A nanobody against a Streptomyces GNAT family N-acetyltransferase

The starting design was a nanobody (VHH) of 115 residues, seated against the strands and neighbouring loops of its target, a GNAT family N-acetyltransferase from Streptomyces. Every structure and outcome described here was computed, and none was measured. Numbering is sequential along each chain and follows no antibody scheme.

Target sequence: MRVPHPTRAFWCERITYRTMDADDVADVARYAVSAPAEAIRRIRADVRELAHALPPIERHRALSWVDGGGCVGAIGALHRGEACGFSLSHRGRWTEWSVRPYLEFRVDGGSLIPVLGSACGPC

Starting design: QLQLVESGGGLVQAGGSMRLSCAASRNVYLLGTGWHRQAPGKQRELVAKIMWDVTNYADSVKGRFTISRDNTKNTVYLQMNSLKVEDTAVYYCAAREVFGSDHYWGQGTQVTVSS

The two are predicted to dock like this:
């Protein structure tokens, strides 16, 4: 048996609300990934799919993030240990994507030990 | 607890500009923050919101209002240009923790646009 060691992981949330007020949840997805690029790739895929139904100005803003500096900046933030995300208004609904780094404690062989510390930022 | 304090409201002539501020008692970058308004006899409505440096606006204010955030001052701003009488309302700052379910509201600041 080996001593547990910290491994960075990334907690991802996607929440869709029925209205822009963000008080009536329609859908939730939560998951962890092991790499910043994978977290952002999933957001990019979701945003591209939603962009097909957006009005032109909103579509341009969404695709500019997906294909431009916004998603690169998000990947960089995750590598620096900072949280990041994106949000999008679509047909009166509101979707938020959020990613935060956290530490998992693992032993060689893939076993996980729950993280005991807070996932809150600099609060 | 998170406290939100709005400031910057007041009386302005139609066509004028005004900037509202919302000072938070904790770091704003892990918050989804926005502005809502309520005119007399009407339901409260979303005006603008910012999360992860992404901004969104109600159709009635697009092109006239700009929301922004200064993480070093823990403050969110609403720049209101080309004000109309219809913009008269109490403006509320609202925030939600990105990784939580808690919602917070300020006490509101009156904006009055005279013709």

In the binder's CDR2, Trp52 lay across target Ala83, Cys84, Gly85, Phe86 and Ser98, while binder Met51, Val54 and Asn56 rested on target Glu96, Phe86 and Trp94, respectively. Binder Lys49 touched target Trp94 and hydrogen-bonded to the backbone of target Met20, a residue also met by binder Leu46. In CDR3, Arg96 formed a salt bridge with target Glu96, Phe99 covered a patch around target Ser98 and Arg100, and His103 bonded to the backbone of target Ala22. This design was the first running best.

The first mutant carried p.Met51His, and its predicted affinity for the target was higher than that of the running best. Methionine had simply leaned on target Glu96. In a shifted pose, histidine kept that contact and also touched and hydrogen-bonded to target Ser87. A polar ring probably suited these polar strand residues better than a thioether did. The mutation was carried forward.

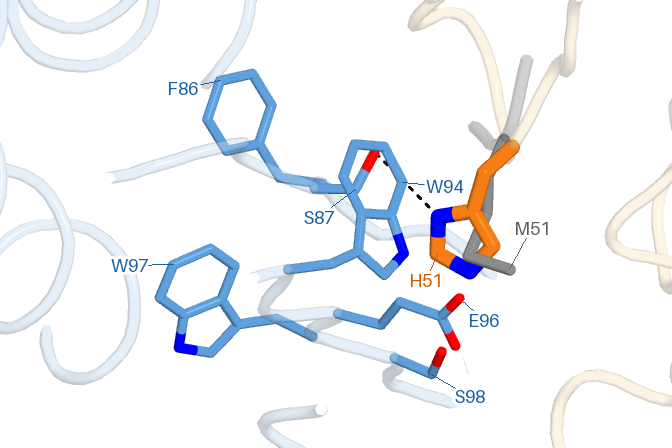
The p.Met51His site, with the old side chain in gray, the new one in orange and target residues, including Ser87 and Glu96, in blue. Each close-up shows one of several predicted models, with close polar atoms joined by dashes; the text counts only contacts that most of the models share.

Relative to the running best, p.Trp52Tyr with p.Val98Tyr was predicted to strongly disfavor complex formation. Binder Trp52 had provided broad packing and a hydrogen bond to the backbone of target Trp97, whereas binder Val98 only grazed target Glu13 and Ser98. The mutant could not be placed reliably, and the effects of the two mutations could not be separated.

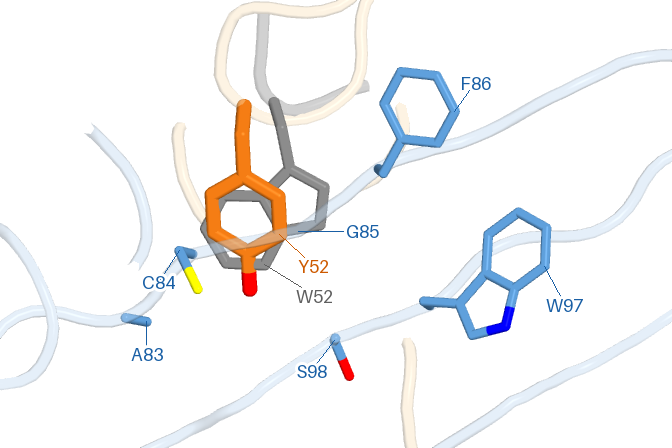
The p.Trp52Tyr site with target Gly85, Phe86 and Trp97.

With the running best as the baseline, p.His51Pro with p.Trp52Leu sharply lowered predicted affinity. No dependable pose emerged. Proline could not offer histidine's hydrogen bond to target Ser87 and may have strained CDR2, while leucine lacked the breadth of the indole ring.

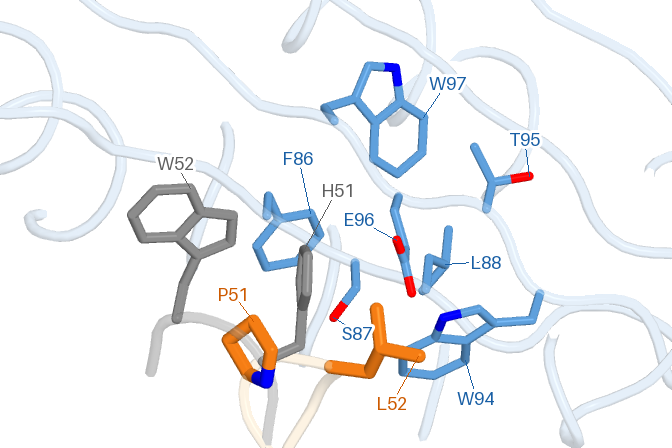
Mutations p.His51Pro and p.Trp52Leu, laid onto the earlier pose beside target Phe86, Ser87 and Trp97.

The mutant combining p.Leu30Asp and p.His51Leu had a far lower computed affinity than the running best. Its placement was uncertain. The pair put a charge where binder Leu30 had brushed target Ala83 and removed the side chain that bonded to target Ser87, and either could have been costly.

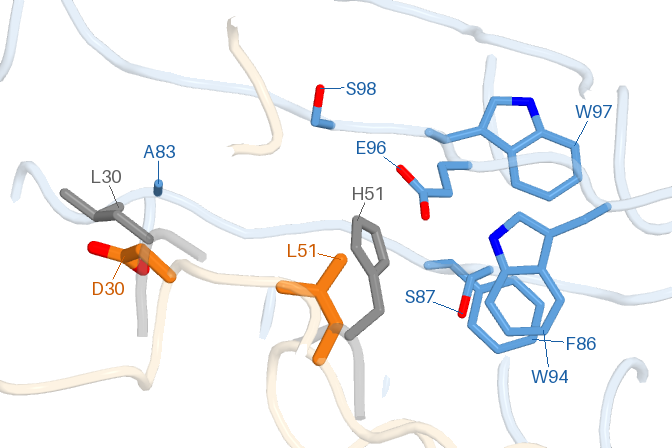
The p.Leu30Asp and p.His51Leu sites with target Ala83, Ser87 and Glu96.

Against the running best, p.Lys49Leu with p.His51Leu was predicted to disfavor complex formation. Binder Leu49 still met target Trp94, and binder Leu51 still met target Ser87 and Glu96, but the hydrogen bonds to target Met20 and Ser87 were gone. Packing alone apparently did not replace the polar contacts.

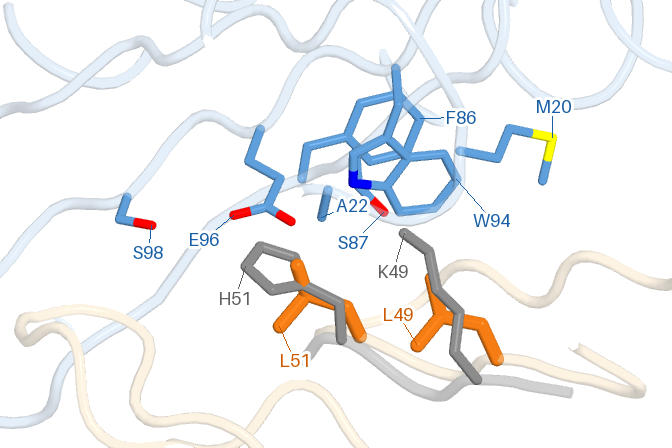
The p.Lys49Leu and p.His51Leu sites with target Met20, Ser87 and Trp94.

Pairing p.Tyr29Trp with p.Lys49Leu took expected affinity far below that of the running best. Binder Tyr29 had only skimmed target Ala83 and Cys84. A bulkier ring there may have compounded the loss of lysine's bond to target Met20, but there was no trustworthy pose to confirm this.

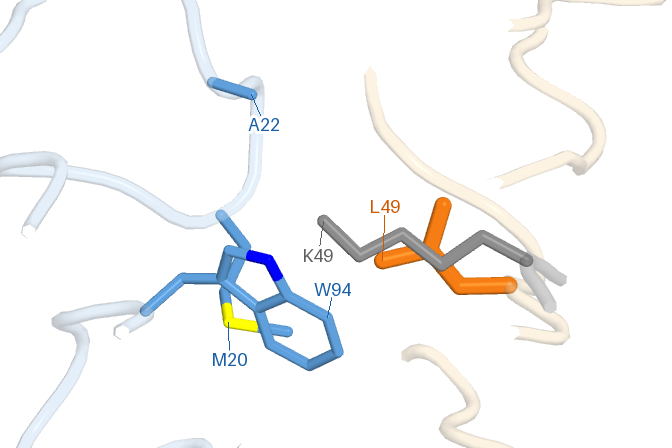
The p.Lys49Leu site with target Met20, Ala22 and Trp94.

The modelled affinity of the p.Arg96Asn mutant was lower than that of the running best. The short, neutral asparagine hardly reached target Tyr17 and Glu96. Binder Lys49 took over the salt bridge to target Glu96 but gave up its bond to target Met20, and binder His51 lost its bond to target Ser87. New backbone hydrogen bonds from binder Val98 and Gly100 to target Ser98 and Glu13, respectively, seemingly did not make up the difference.

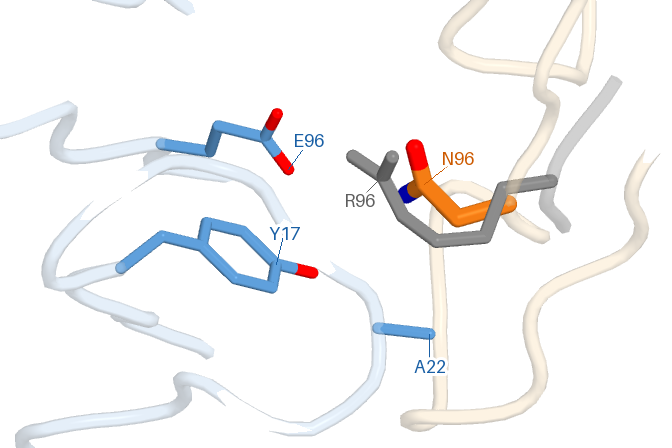
The p.Arg96Asn site with target Tyr17, Ala22 and Glu96.

Relative to the running best, p.Trp52Met with p.Phe99Tyr was computed to disfavor binding. The pose moved, leaving binder Met52 in faint contact with target Arg100 and binder Tyr99 without a lasting partner. Binder Lys49 again traded its bond to target Met20 for a salt bridge with target Glu96, and binder His51 left target Ser87. The disturbance thus spread beyond the mutated sites.

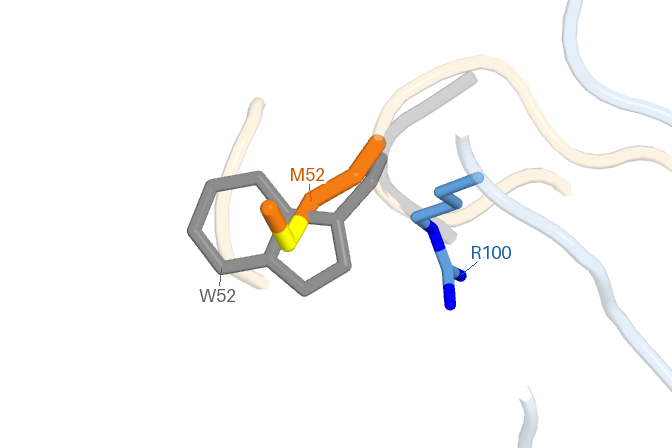
The p.Trp52Met site near target Arg100, with the old binder laid onto the new pose.

On its own, p.Phe99Tyr greatly lowered predicted affinity from the level of the running best. Phenylalanine had lain against target Glu13, Ser98, Val99 and Arg100, and the mutant found no reliable pose. The added hydroxyl may have been hard to fit or to strip of water there. The contacts did not explain why the preceding double mutant suffered less.

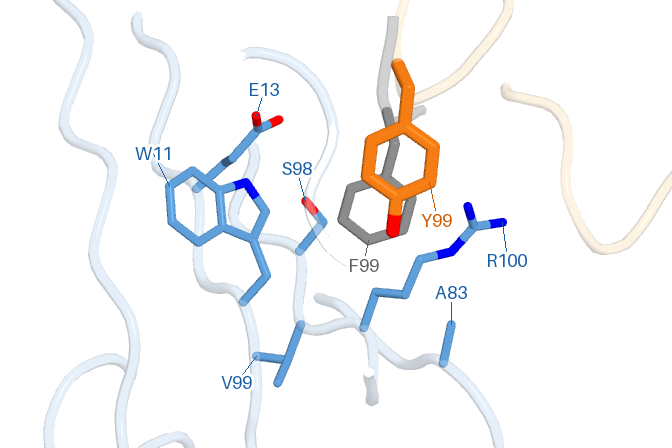
The p.Phe99Tyr site with target Glu13, Ser98, Val99 and Arg100.

For the mutant bearing p.Arg96Leu and p.Phe99Gly, expected affinity was far lower than for the running best. CDR3 lost both the charge that paired with target Glu96 and the ring that lay on the nearby strands, and no convincing complex was obtained.

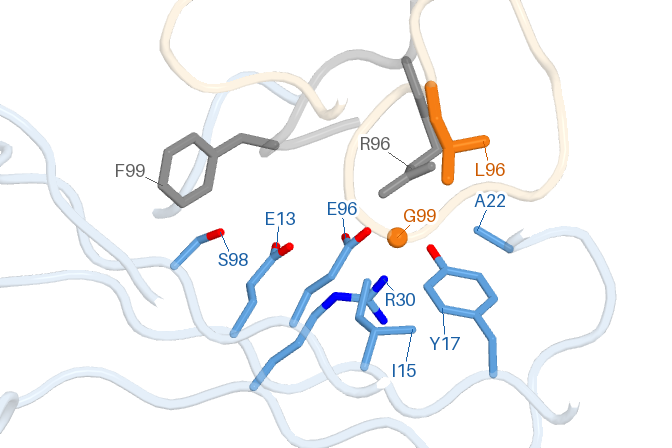
Mutations p.Arg96Leu and p.Phe99Gly, laid onto the earlier pose near target Glu13, Glu96 and Ser98.

Compared with the running best, p.Arg96Leu alone was predicted to strongly disfavor complex formation. Its pose was unresolved. Leucine could offer target Glu96 neither a charge nor a hydrogen bond, which may be why it fared worse than the polar asparagine.

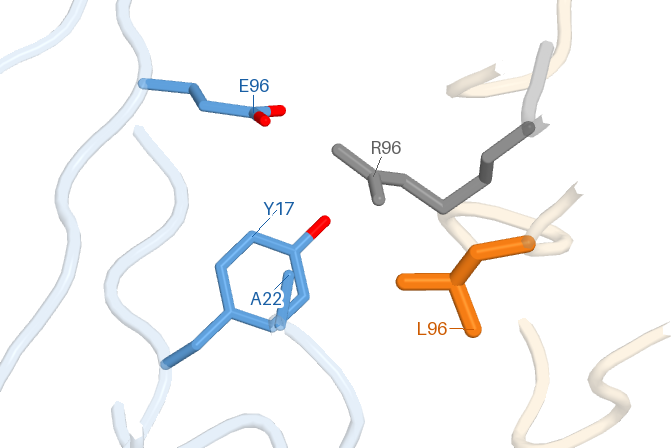
The p.Arg96Leu site with target Tyr17, Ala22 and Glu96.

With the running best as the baseline, p.Trp52Leu steeply lowered computed affinity. The mutant had no settled placement. In this background the binder seemed to rely on the flat indole, which spanned target Ala83 to Phe86 and bonded to the backbone of target Trp97, and a branched aliphatic side chain was a poor substitute.

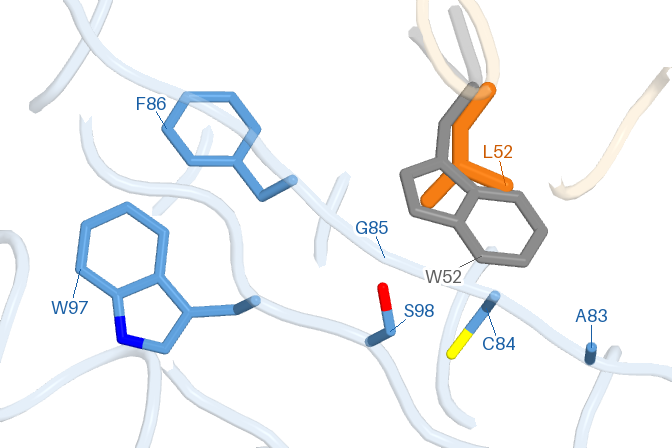
Mutation p.Trp52Leu, laid onto the earlier pose beside target Ala83 to Phe86.

The p.Phe99Val mutant's predicted affinity was far below that of the running best. No reliable pose was found. Valine was hydrophobic but probably too short to cover target Ser98 to Arg100. Together with the tyrosine result, this suggested a preference for a plain phenyl ring.

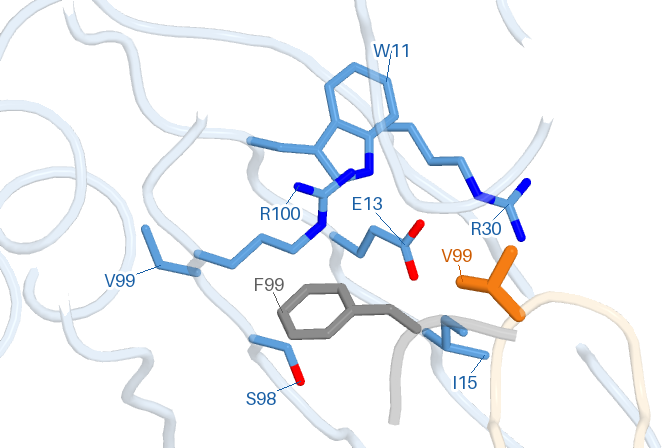
Mutation p.Phe99Val, laid onto the earlier pose near target Glu13, Ser98 and Arg100.

Relative to the running best, p.Tyr29Gln with p.Arg96Trp was expected to heavily disfavor binding. The complex could not be modelled with confidence. Losing the salt bridge to target Glu96 fitted the earlier results, although a cost from the mutation beside target Ala83 and Cys84 could not be excluded.

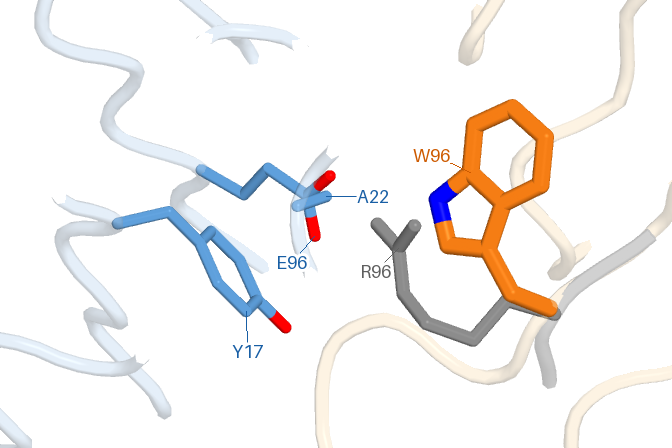
Mutation p.Arg96Trp, laid onto the earlier pose near target Tyr17 and Glu96.

Taking the running best as the baseline, p.Asn56Tyr raised predicted affinity. Asparagine had touched target Met20 and Trp94, whereas tyrosine lay against target Met20 and Ser89. Its larger aromatic face plausibly made fuller contact with the methionine while reaching the strand. The mutation joined His51 in the running best.

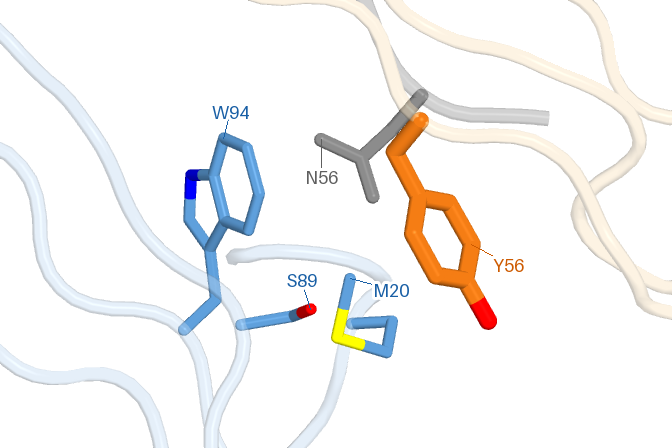
The p.Asn56Tyr site with target Met20, Ser89 and Trp94.

When p.Arg96Leu was made in this background, computed affinity was far lower than that of the running best. Arginine had here held target Tyr17 by a hydrogen bond as well as target Glu96 by the salt bridge. Without it no secure pose remained, even with binder Tyr56 present.

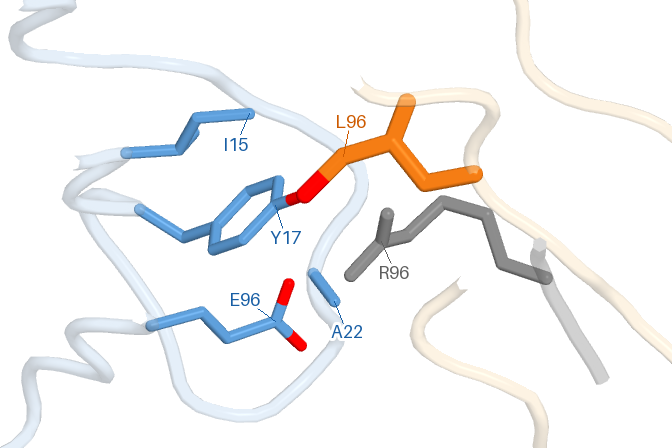
The p.Arg96Leu site with target Ile15, Tyr17 and Glu96.

Relative to the running best, p.Trp52Ala was predicted to leave complex formation about unaffected. Alanine retained only the contact with target Gly85, and the pose shifted. Binder Tyr29 settled on target Ala83 and Cys84 and binder Leu30 on target Ala83, while binder Phe99 left target Ser98, Val99 and Arg100. A very small side chain may have let CDR1 move in and compensate, though the background also differed from that of the earlier tryptophan replacements. The mutation was not kept.

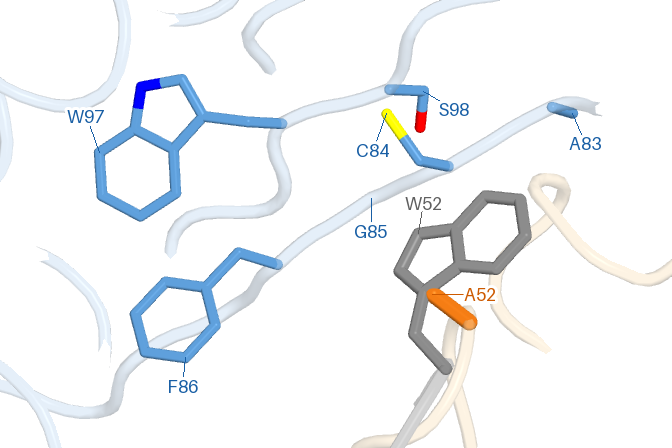
The p.Trp52Ala site with target Ala83, Cys84 and Gly85.

Together, p.Val54Met and p.Arg96Val lowered modelled affinity far beneath that of the running best. Binder Met54 kept the contact with target Phe86 and added one with target Ser87, but binder Val96 had no stable partner. The extra packing apparently could not offset the lost bonds to target Tyr17 and Glu96.

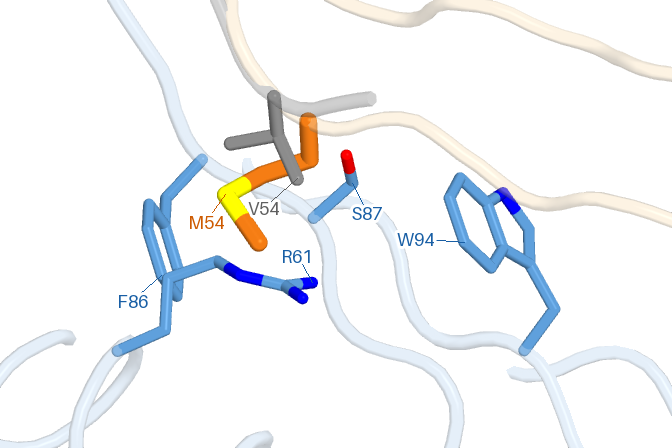
The p.Val54Met site with target Arg61, Phe86 and Ser87.

The mutant combining p.Tyr29Arg and p.Val54Gly had a far higher predicted affinity than the running best. Where tyrosine had grazed target Ala83, binder Arg29 hydrogen-bonded to its backbone. Binder Gly54 gave up valine's packing on target Phe86 and bonded through its own backbone to target Ser87. Binder His51 now also used its backbone to bond to that serine, and binder Asp53 touched and hydrogen-bonded to target Trp65, in a helix. Binder Phe99 lost contact with target Val99, and binder His103 lost its bond to target Ala22. Glycine may have let CDR2 approach the strand more closely while arginine secured the adjacent loop, but neither mutation was tested alone. Both were kept.

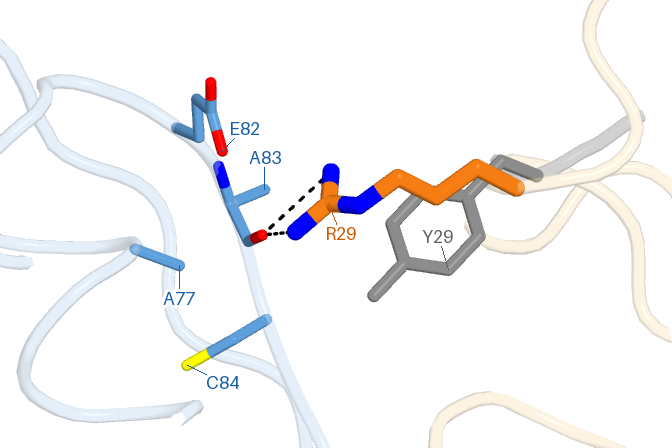
The p.Tyr29Arg site with target Glu82, Ala83 and Cys84.

The best design overall therefore carried p.Tyr29Arg, p.Met51His, p.Val54Gly and p.Asn56Tyr, and was predicted to bind far better than the start. Its confidently modelled interface also included a salt bridge from Lys62 of the binder's framework to target Glu58.

Final design: QLQLVESGGGLVQAGGSMRLSCAASRNVRLLGTGWHRQAPGKQRELVAKIHWDGTYYADSVKGRFTISRDNTKNTVYLQMNSLKVEDTAVYYCAAREVFGSDHYWGQGTQVTVSS

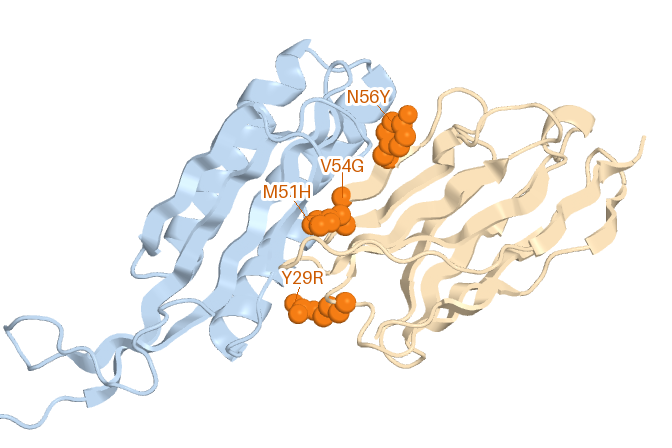
The whole final complex, with the target in pale blue, the binder in pale orange and side chains that differ from the start as orange spheres.

The predictions favored a binder that met this target's strands with both polar bonds and aromatic packing. The clearest preferences in the binder were for arginine at 96 opposite target Glu96, phenylalanine at 99 beside target Ser98 and Arg100, histidine at 51 against target Ser87, and tyrosine at 56 over target Met20. Binder Arg29 and Gly54 were favored as a pair, forming hydrogen bonds to target Ala83 and Ser87. Binder Lys49 appeared worth keeping for its bond to target Met20, although it was never changed alone. Tryptophan suited binder position 52, where alanine was tolerated in one background with a shifted pose. The predictions argued against leucine at 52, tyrosine or valine at 99, exchanging the hydrogen-bonding side chains at 49 and 51 for hydrophobic ones and, most consistently, removing the positive charge at 96.